Interviewer: The target is a VCBS repeat-containing protein from the rotifer Rotaria magnacalcarata, possibly one domain of it, and the binder is a 63-residue minibinder.
Target sequence: MDLVVANRGDNNVGVFLGYGNGFFVSQKTFTAGSASQPNAVAVGDFNNDMLLDIIIANYGINKVGLLLGHGNGLFVDIKMFSIGYGALPFSVSVGDFNNDRKLDFAVSNEGTNNLKIFLQTC
Starting binder sequence: QKLEEPFYRKTTYDKKTGIEEHIQKQPLSKKDYVTVKLDYKNGILIKPSVEPSSPNYSAVLAN

The two are predicted to dock like this:
Amino acid sequence: MDLVVANRGDNNVGVFLGYGNGFFVSQKTFTAGSASQPNAVAVGDFNNDMLLDIIIANYGINKVGLLLGHGNGLFVDIKMFSIGYGALPFSVSVGDFNNDRKLDFAVSNEGTNNLKIFLQTC
Amino acid sequence: QKLEEPFYRKTTYDKKTGIEEHIQKQPLSKKDYVTVKLDYKNGILIKPSVEPSSPNYSAVLAN
């Protein structure tokens, strides 16, 4: 069991690999983008490769970030999705919203007062 | 791989409920941390939780 942290002030995500009994290795950080101010993270397999990925609500830049996992706490190449002018994404929820046994996520937008659903297609 | 020592760690057991709780404060920096609470019943993790020391952070646990 691992710990994942959105470091809003540092514009990054920290990953602590767990070794059981509550012991973690020192955090490894991955950029969430310049000025991103990440407000929330969620973890799941979002590309169906059996490796955990990270969804990031980038409040400061109105984008959703996706860090694809490569195993062993390694994440590469953040993918950014624009979510609309003034959206201010602040939380992420995870579930199987269309009952296809693939993990999906929903982003709550504080600025536009809406919820945007992202269904896993691949 | 370097293990990181928590600022604080405590284990308690409630005989009435059978719940064992592990609480620790995991460092984010020299002063900021995440409080991790892991509740076990019969060796099975139930209702894990995390709480950062400041609203400048958000945290989740992943399996």
How does the starting design sit on the target?

Designer: Mostly edge to edge. The binder's last strand runs along the target's first one: the backbones of binder N56, S58, V60 and A62 pair with those of target R8, A6, V4 and D2. At the other end, the binder's opening loop pairs through K2 and E4 with target S26 and F24. Between them, binder Q26 lies against target L3, F16 and F24, while R9 and Q24 hydrogen-bond through their side chains to the backbones of target N21 and G22. Everything here, structures and outcomes alike, is computed; nothing has been measured. The best design so far serves as the template for each variant.

Interviewer: Take A59V with A62V, two small residues enlarged on the last strand. What happens?

Designer: The variant is inferior by the score, so the template stays. A59 only grazes target L3, V4 and V5; V59 rests firmly on V5. V62 keeps the backbone pairing with D2 and the contact with V43, and adds contact with D2. Binder Q26 loses target L3, but the contacts as a whole don't explain the drop.

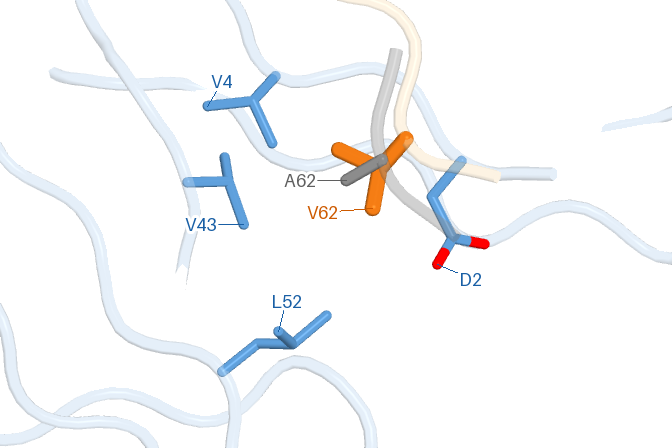
Binder A62V near target D2, V4, V43 and L52, with the old side chain gray, the new one orange and the target's residues blue. The close-ups each come from a single predicted structure, whose polar contacts are dashed; the text counts only contacts that most of the models share.

Interviewer: And P27G with A59L? One is on the second strand, the other on the last.

Designer: This pair is predicted to be strongly damaging, and the template is unchanged. P27 sits at the margin, near target F16, and A59 lies lightly over L3, V4 and V5. The variant has no dependable predicted placement, so its new contacts can't be read. Glycine is more flexible than proline and leucine bulkier than alanine; either change might contribute.

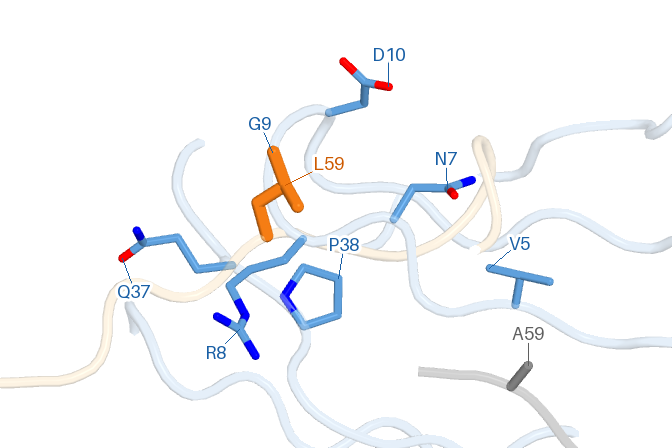
Binder A59L, laid onto the earlier design's pose, near target V5, N7, R8, G9, D10, Q37 and P38.

Interviewer: What about four mutations together: Q1F, R9Y, Q26E and A62Y?

Designer: They are predicted to destabilize the complex severely, and the template stands. In it, Q1 hydrogen-bonds to target Y19 and touches V25, R9 reaches the backbone of N21 and lies on F23, Q26 covers L3, F16 and F24, and A62 pairs with D2 beside V43. The prediction gives no trustworthy pose for the variant, so the blame can't be divided among the four.

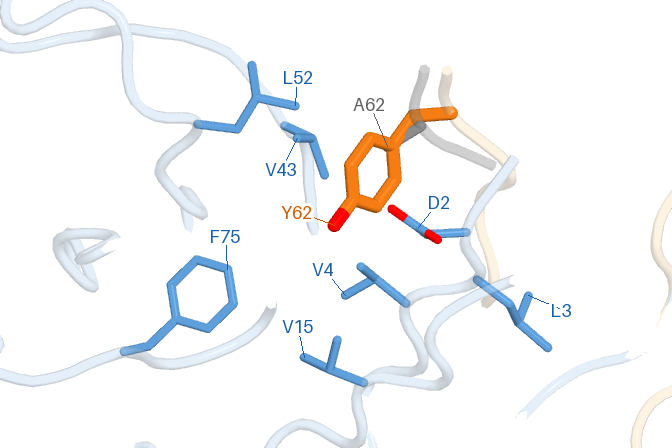
Binder A62Y near target D2, L3, V4, V15, V43, L52 and F75.

Interviewer: Now R9H, P27D, N56W and A59V. Does the interface hold?

Designer: The placement holds, but affinity is expected to fall sharply, so the template remains. H9 still touches target F23 but loses R9's hydrogen bond to the backbone of N21. W56 lies against R8 yet gives up N56's backbone pairing with it. D27 stays marginal, near F16 and Q27, and V59 presses on V5. Elsewhere, E4 loses its backbone pairing with F24. The lost hydrogen bonds may account for the fall, though no single mutation can be singled out.

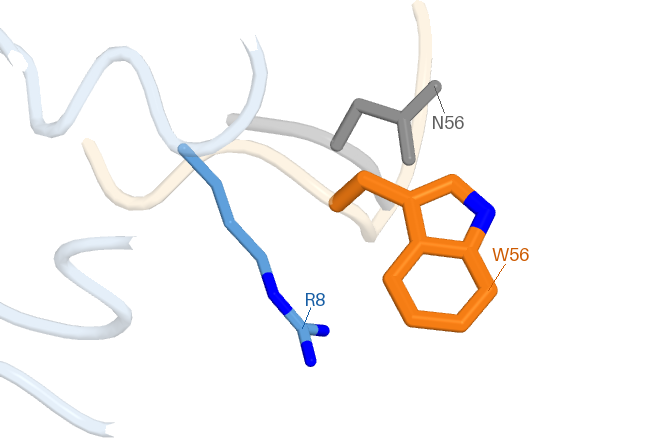
Binder N56W beside target R8.

Interviewer: Q1M and V60W put larger hydrophobic groups at both ends of the interface. How do they fare?

Designer: Together they are predicted to be damaging, and the template isn't replaced. M1 touches target Y19 but loses Q1's hydrogen bond to it and the contact with V25. W60 keeps V60's backbone pairing with V4 and spreads over V41, A42 and V43. More contact at 60 comes with a worse result, and the contacts don't show why.

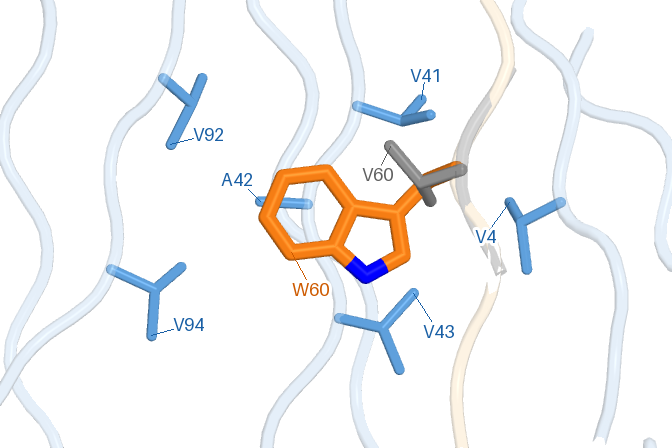
Binder V60W near target V4, V41, A42, V43, V92 and V94.

Interviewer: What if two contact residues are swapped, L3N in the opening loop and Q26S on the second strand?

Designer: The complex is predicted to be heavily destabilized, so the template carries on. Binder L3 rests on target Y19, and Q26 spans L3, F16 and F24. With both changed, the model finds no reliable pose. Asparagine is polar where leucine is greasy, and serine is much shorter than glutamine, so lost side-chain contact is a plausible cause.

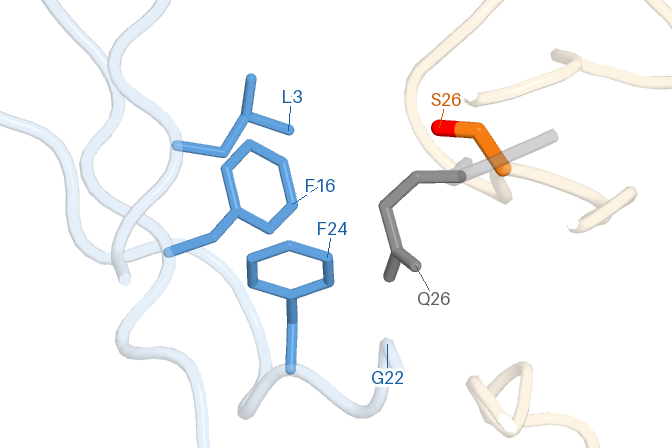
Binder Q26S, laid onto the earlier design's pose, near target L3, F16, G22 and F24.

Interviewer: Position 26 again, then, but with a long side chain: Q26K alone.

Designer: That one is predicted to be tolerated, with about the same score; the template is kept. K26 stays on target F16 and its side chain hydrogen-bonds to the backbone of F24, while contact with L3 is lost. Lysine joins a long greasy stretch to a polar end, which probably lets it stand in for glutamine.

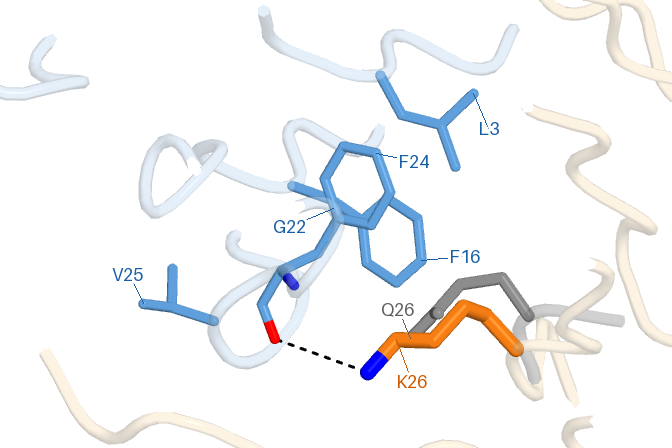
Binder Q26K near target L3, F16, G22, F24 and V25.

Interviewer: Then Q26Y combined with S58H, on the second and last strands?

Designer: This variant is superior by the score and becomes the template. Y26 lies on target F16 and F24 and hydrogen-bonds to the backbone of F24. H58 keeps S58's backbone pairing with A6, covers A40 and V41, and adds a side-chain hydrogen bond to the backbone of V41. The backbone pairings of K2 and E4 are lost, so the gain isn't free. Both new side chains offer a ring and a polar group, which likely helps, but their shares can't be separated.

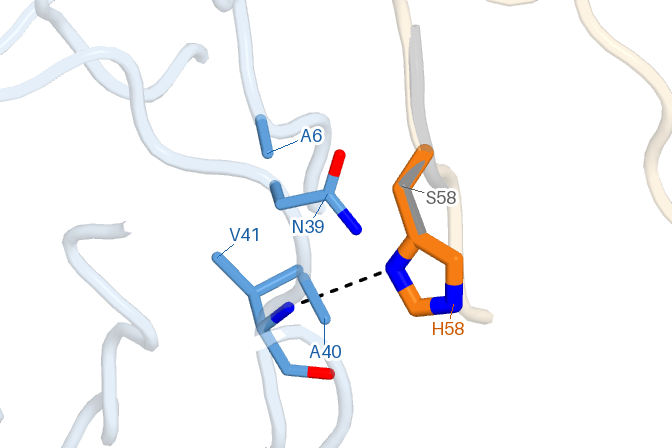
Binder S58H near target A6, N39, A40 and V41.

Interviewer: From that new template, consider L38R, Y57F, A59R and L61S.

Designer: A large loss is predicted, and the template survives. Before the change, L38 touches target G22, Y57 lies on V5 and N7, A59 skims L3, V4 and V5, and L61 fills in against M1, L3 and F24. Afterwards no pose can be trusted. Small, polar serine is a poor match for L61's hydrophobic surroundings, which may be part of it, but four mutations arrive together.

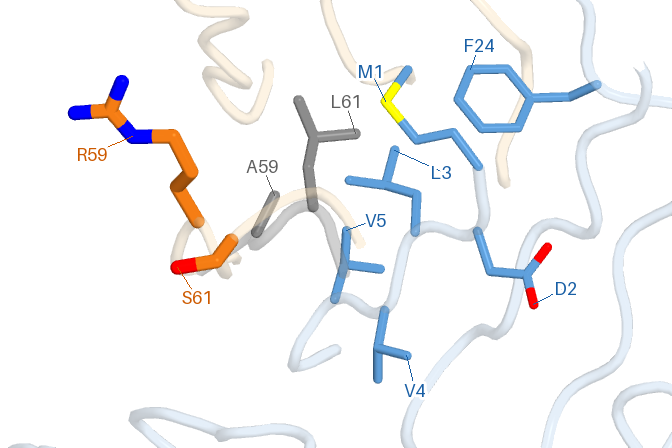
Binder L61S and A59R near target M1, D2, L3, V4, V5 and F24.

Interviewer: Q24F gives up a side chain that hydrogen-bonds to the target. Is that a good trade?

Designer: It is predicted to be advantageous, and F24 enters the template. Binder Q24 hydrogen-bonds to the backbone of target G22 and touches F23; binder F24 loses that bond but lies on both residues. The opening loop also regains its backbone pairing with S26, though Y26 drops its hydrogen bond to the backbone of target F24. Since this is a single mutation, the gain belongs to it, probably because an aromatic ring suits target F23.

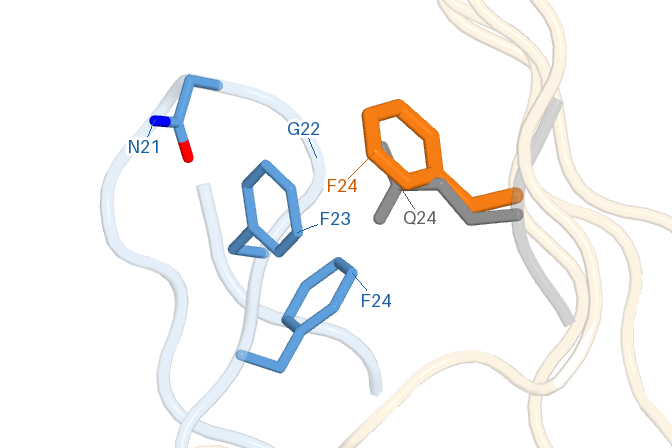
Binder Q24F near target N21, G22, F23 and F24.

Interviewer: How sensitive is binder position 3 to side-chain shape? Try L3I.

Designer: Hardly at all: the score is level and the template is retained. Binder L3 touches target Y19 and F23, and I3 keeps only Y19. Isoleucine is as greasy as leucine and the same size, which fits the lack of change.

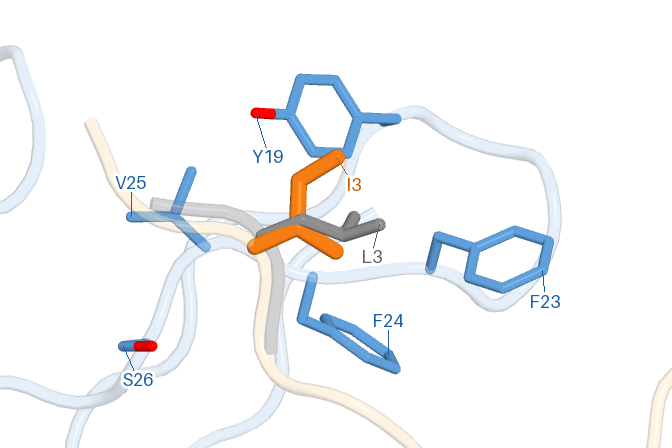
Binder L3I near target Y19, F23, F24, V25 and S26.

Interviewer: Does position 58 need histidine in particular? H58Q tests that.

Designer: Apparently not; glutamine is predicted to be tolerated, with no real difference, and the template keeps H58. Q58 retains the backbone pairing with target A6, the contact with A40 and the side-chain hydrogen bond to the backbone of V41. It loses the contact with V41's side. The retained hydrogen bond may be what keeps the two level.

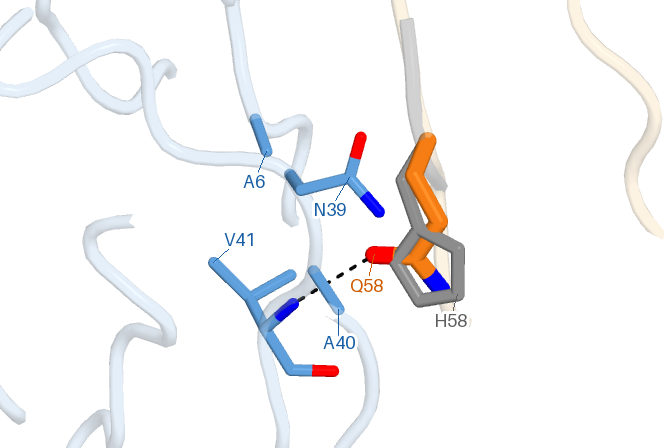
Binder H58Q near target A6, N39, A40 and V41.

Interviewer: Next door on the same strand, V60S shrinks a valine.

Designer: Affinity is expected to drop a great deal, and the template keeps V60. The backbone pairing with target V4 survives, but S60 no longer touches V41. Binder V36 also loses target F24, while V34 and V50 gain L3. Serine is smaller and more polar than valine, so the lost hydrophobic contact is a likely reason.

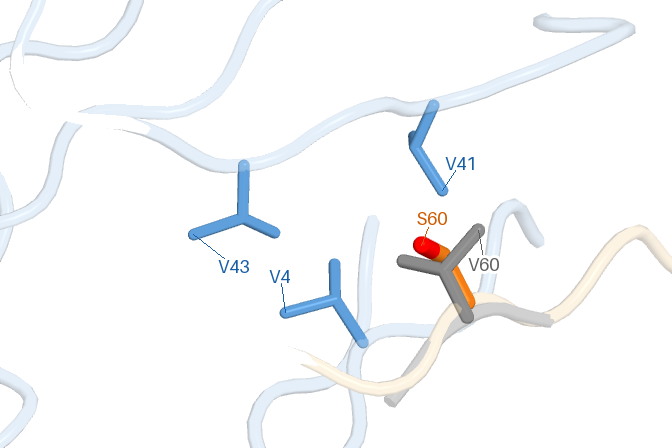
Binder V60S near target V4, V41 and V43.

Interviewer: And back at the start of the chain, Q1L with K2Y?

Designer: The pair is predicted to destabilize the complex, so it isn't adopted. Yet L1 touches target V25 just as Q1 does, and Y2 keeps K2's backbone hydrogen bonds with S26. The listed contacts are unchanged and offer no explanation.

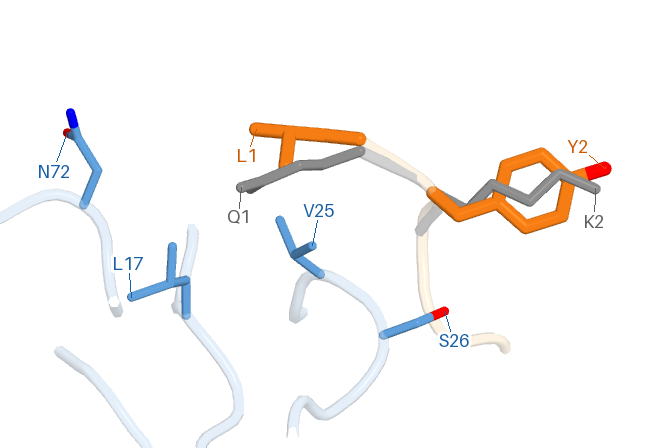
Binder K2Y and Q1L near target L17, V25, S26 and N72.

Interviewer: Four at once again: K2D, E4F, H22R and V34A.

Designer: This set is predicted to enhance affinity, and all four mutations join the template. D2 keeps K2's backbone bonds to target S26. E4 touches F16 and S26 and hydrogen-bonds to S26; F4 gives up S26 but spreads over F16, F24 and V25, still pairing with the backbone of F24. H22 makes no lasting contact and R22 only nears N21, while A34 loses a faint touch on L3. F4 shows the clearest new contact, and its aromatic ring suits that hydrophobic patch, but nothing here isolates its effect.

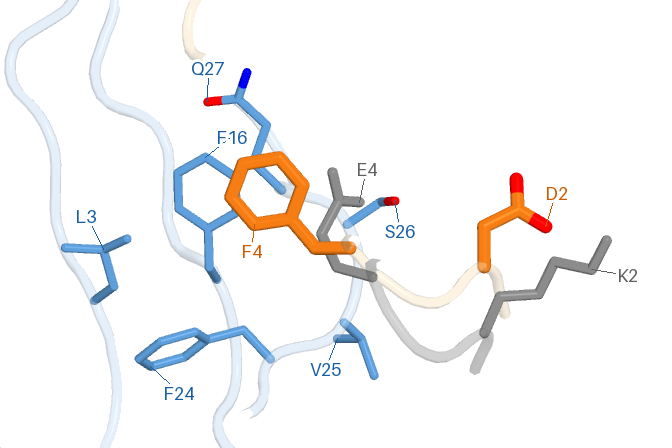
Binder E4F and K2D near target L3, F16, F24, V25, S26 and Q27.

Interviewer: Suppose position 4 becomes charged again, with F4D, alongside N63I at the tail.

Designer: The result is inferior by a wide margin, and the template holds. D4 keeps the backbone pairing with target F24 but leaves F16, V25 and the side of F24, touching S26 instead. Residue 63 stays at the fringe near M1 and L52 either way. A charged side chain is a poor fit for a greasy patch, a likely cause, although N63I comes along with it.

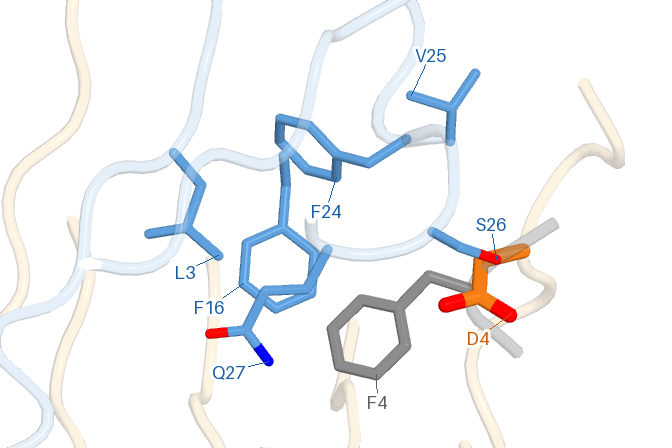
Binder F4D near target L3, F16, F24, V25, S26 and Q27.

Interviewer: Would a greasy residue without a ring do? F4L, paired with A59V.

Designer: The combination is predicted to be severely damaging, so F4 and A59 stay in the template. L4 holds on to target F16, V25 and the backbone pairing with F24, but loses the side contact with F24. V59 presses on V5, while D2 and L3 of the binder lose backbone hydrogen bonds to S26. Leucine has no aromatic ring to offer F24, which may matter, but A59V could share the blame.

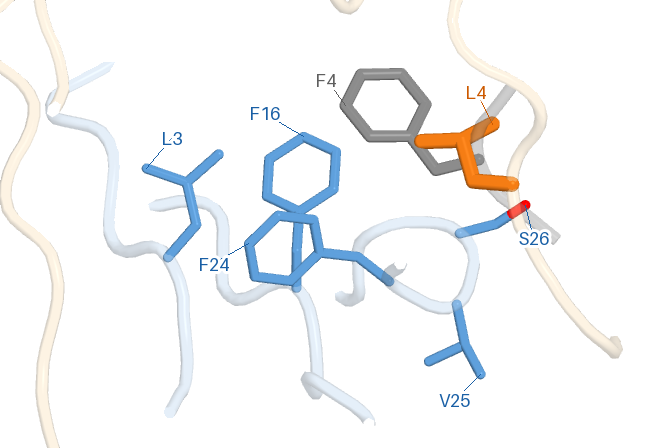
Binder F4L near target L3, F16, F24, V25 and S26.

Interviewer: What does a long, charged residue do near the end of the last strand, as in A62K?

Designer: Very little: it is predicted to be tolerated at an even score, and the template keeps A62. K62 preserves the backbone pairing with target D2 and the contact with V43, and adds L52. Lysine's chain is long enough to reach further, but the extra contact brings no predicted gain.

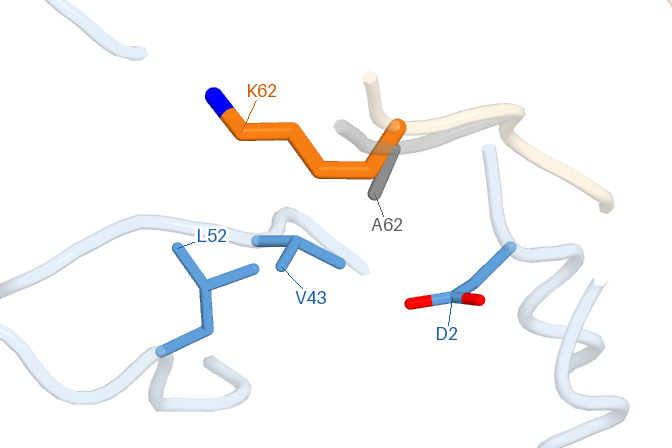
Binder A62K near target D2, V43 and L52.

Interviewer: Which design stands as the best, then?

Designer: The template that came out of K2D, E4F, H22R and V34A, which also carries Q24F, Q26Y and S58H. It is predicted to be far better than the starting design, with a confidently modelled interface.
Final binder sequence: QDLFEPFYRKTTYDKKTGIEERIFKYPLSKKDYATVKLDYKNGILIKPSVEPSSPNYHAVLAN

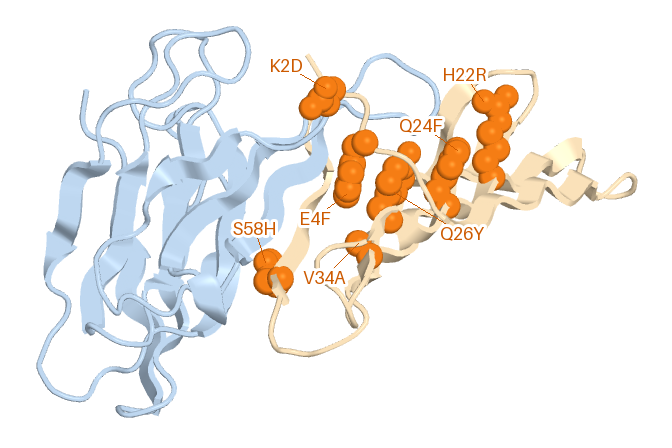
The whole final complex, with the target pale blue, the binder pale orange and the side chains that differ from the start as orange spheres.

Interviewer: What does this target want from a binder?

Designer: The predictions favor a last strand that pairs with the target's first, from D2 to R8. Along it, position 60 wants valine: serine alone costs a lot, and tryptophan does worse in company with Q1M. Position 58 favors a polar side chain that can reach the backbone of target V41, and histidine and glutamine serve equally. Small A59 is best left alone, since every variant that enlarges it scores worse, though always alongside other mutations. Position 62 accepts lysine without benefit.

The other half is the hydrophobic patch formed by target F16, F23, F24 and V25. Phenylalanine at binder position 24 is the best-supported choice, because it was tested alone. Phenylalanine at 4 and tyrosine at 26 look favorable, but each arrived with other changes; lysine at 26 merely matches glutamine. Position 3 wants a greasy side chain, leucine or isoleucine. What to avoid is aspartate at 4, polar replacements for L3 or L61, and the assumption that more contact means a better score: W60 and K62 both gain contact without gaining rank.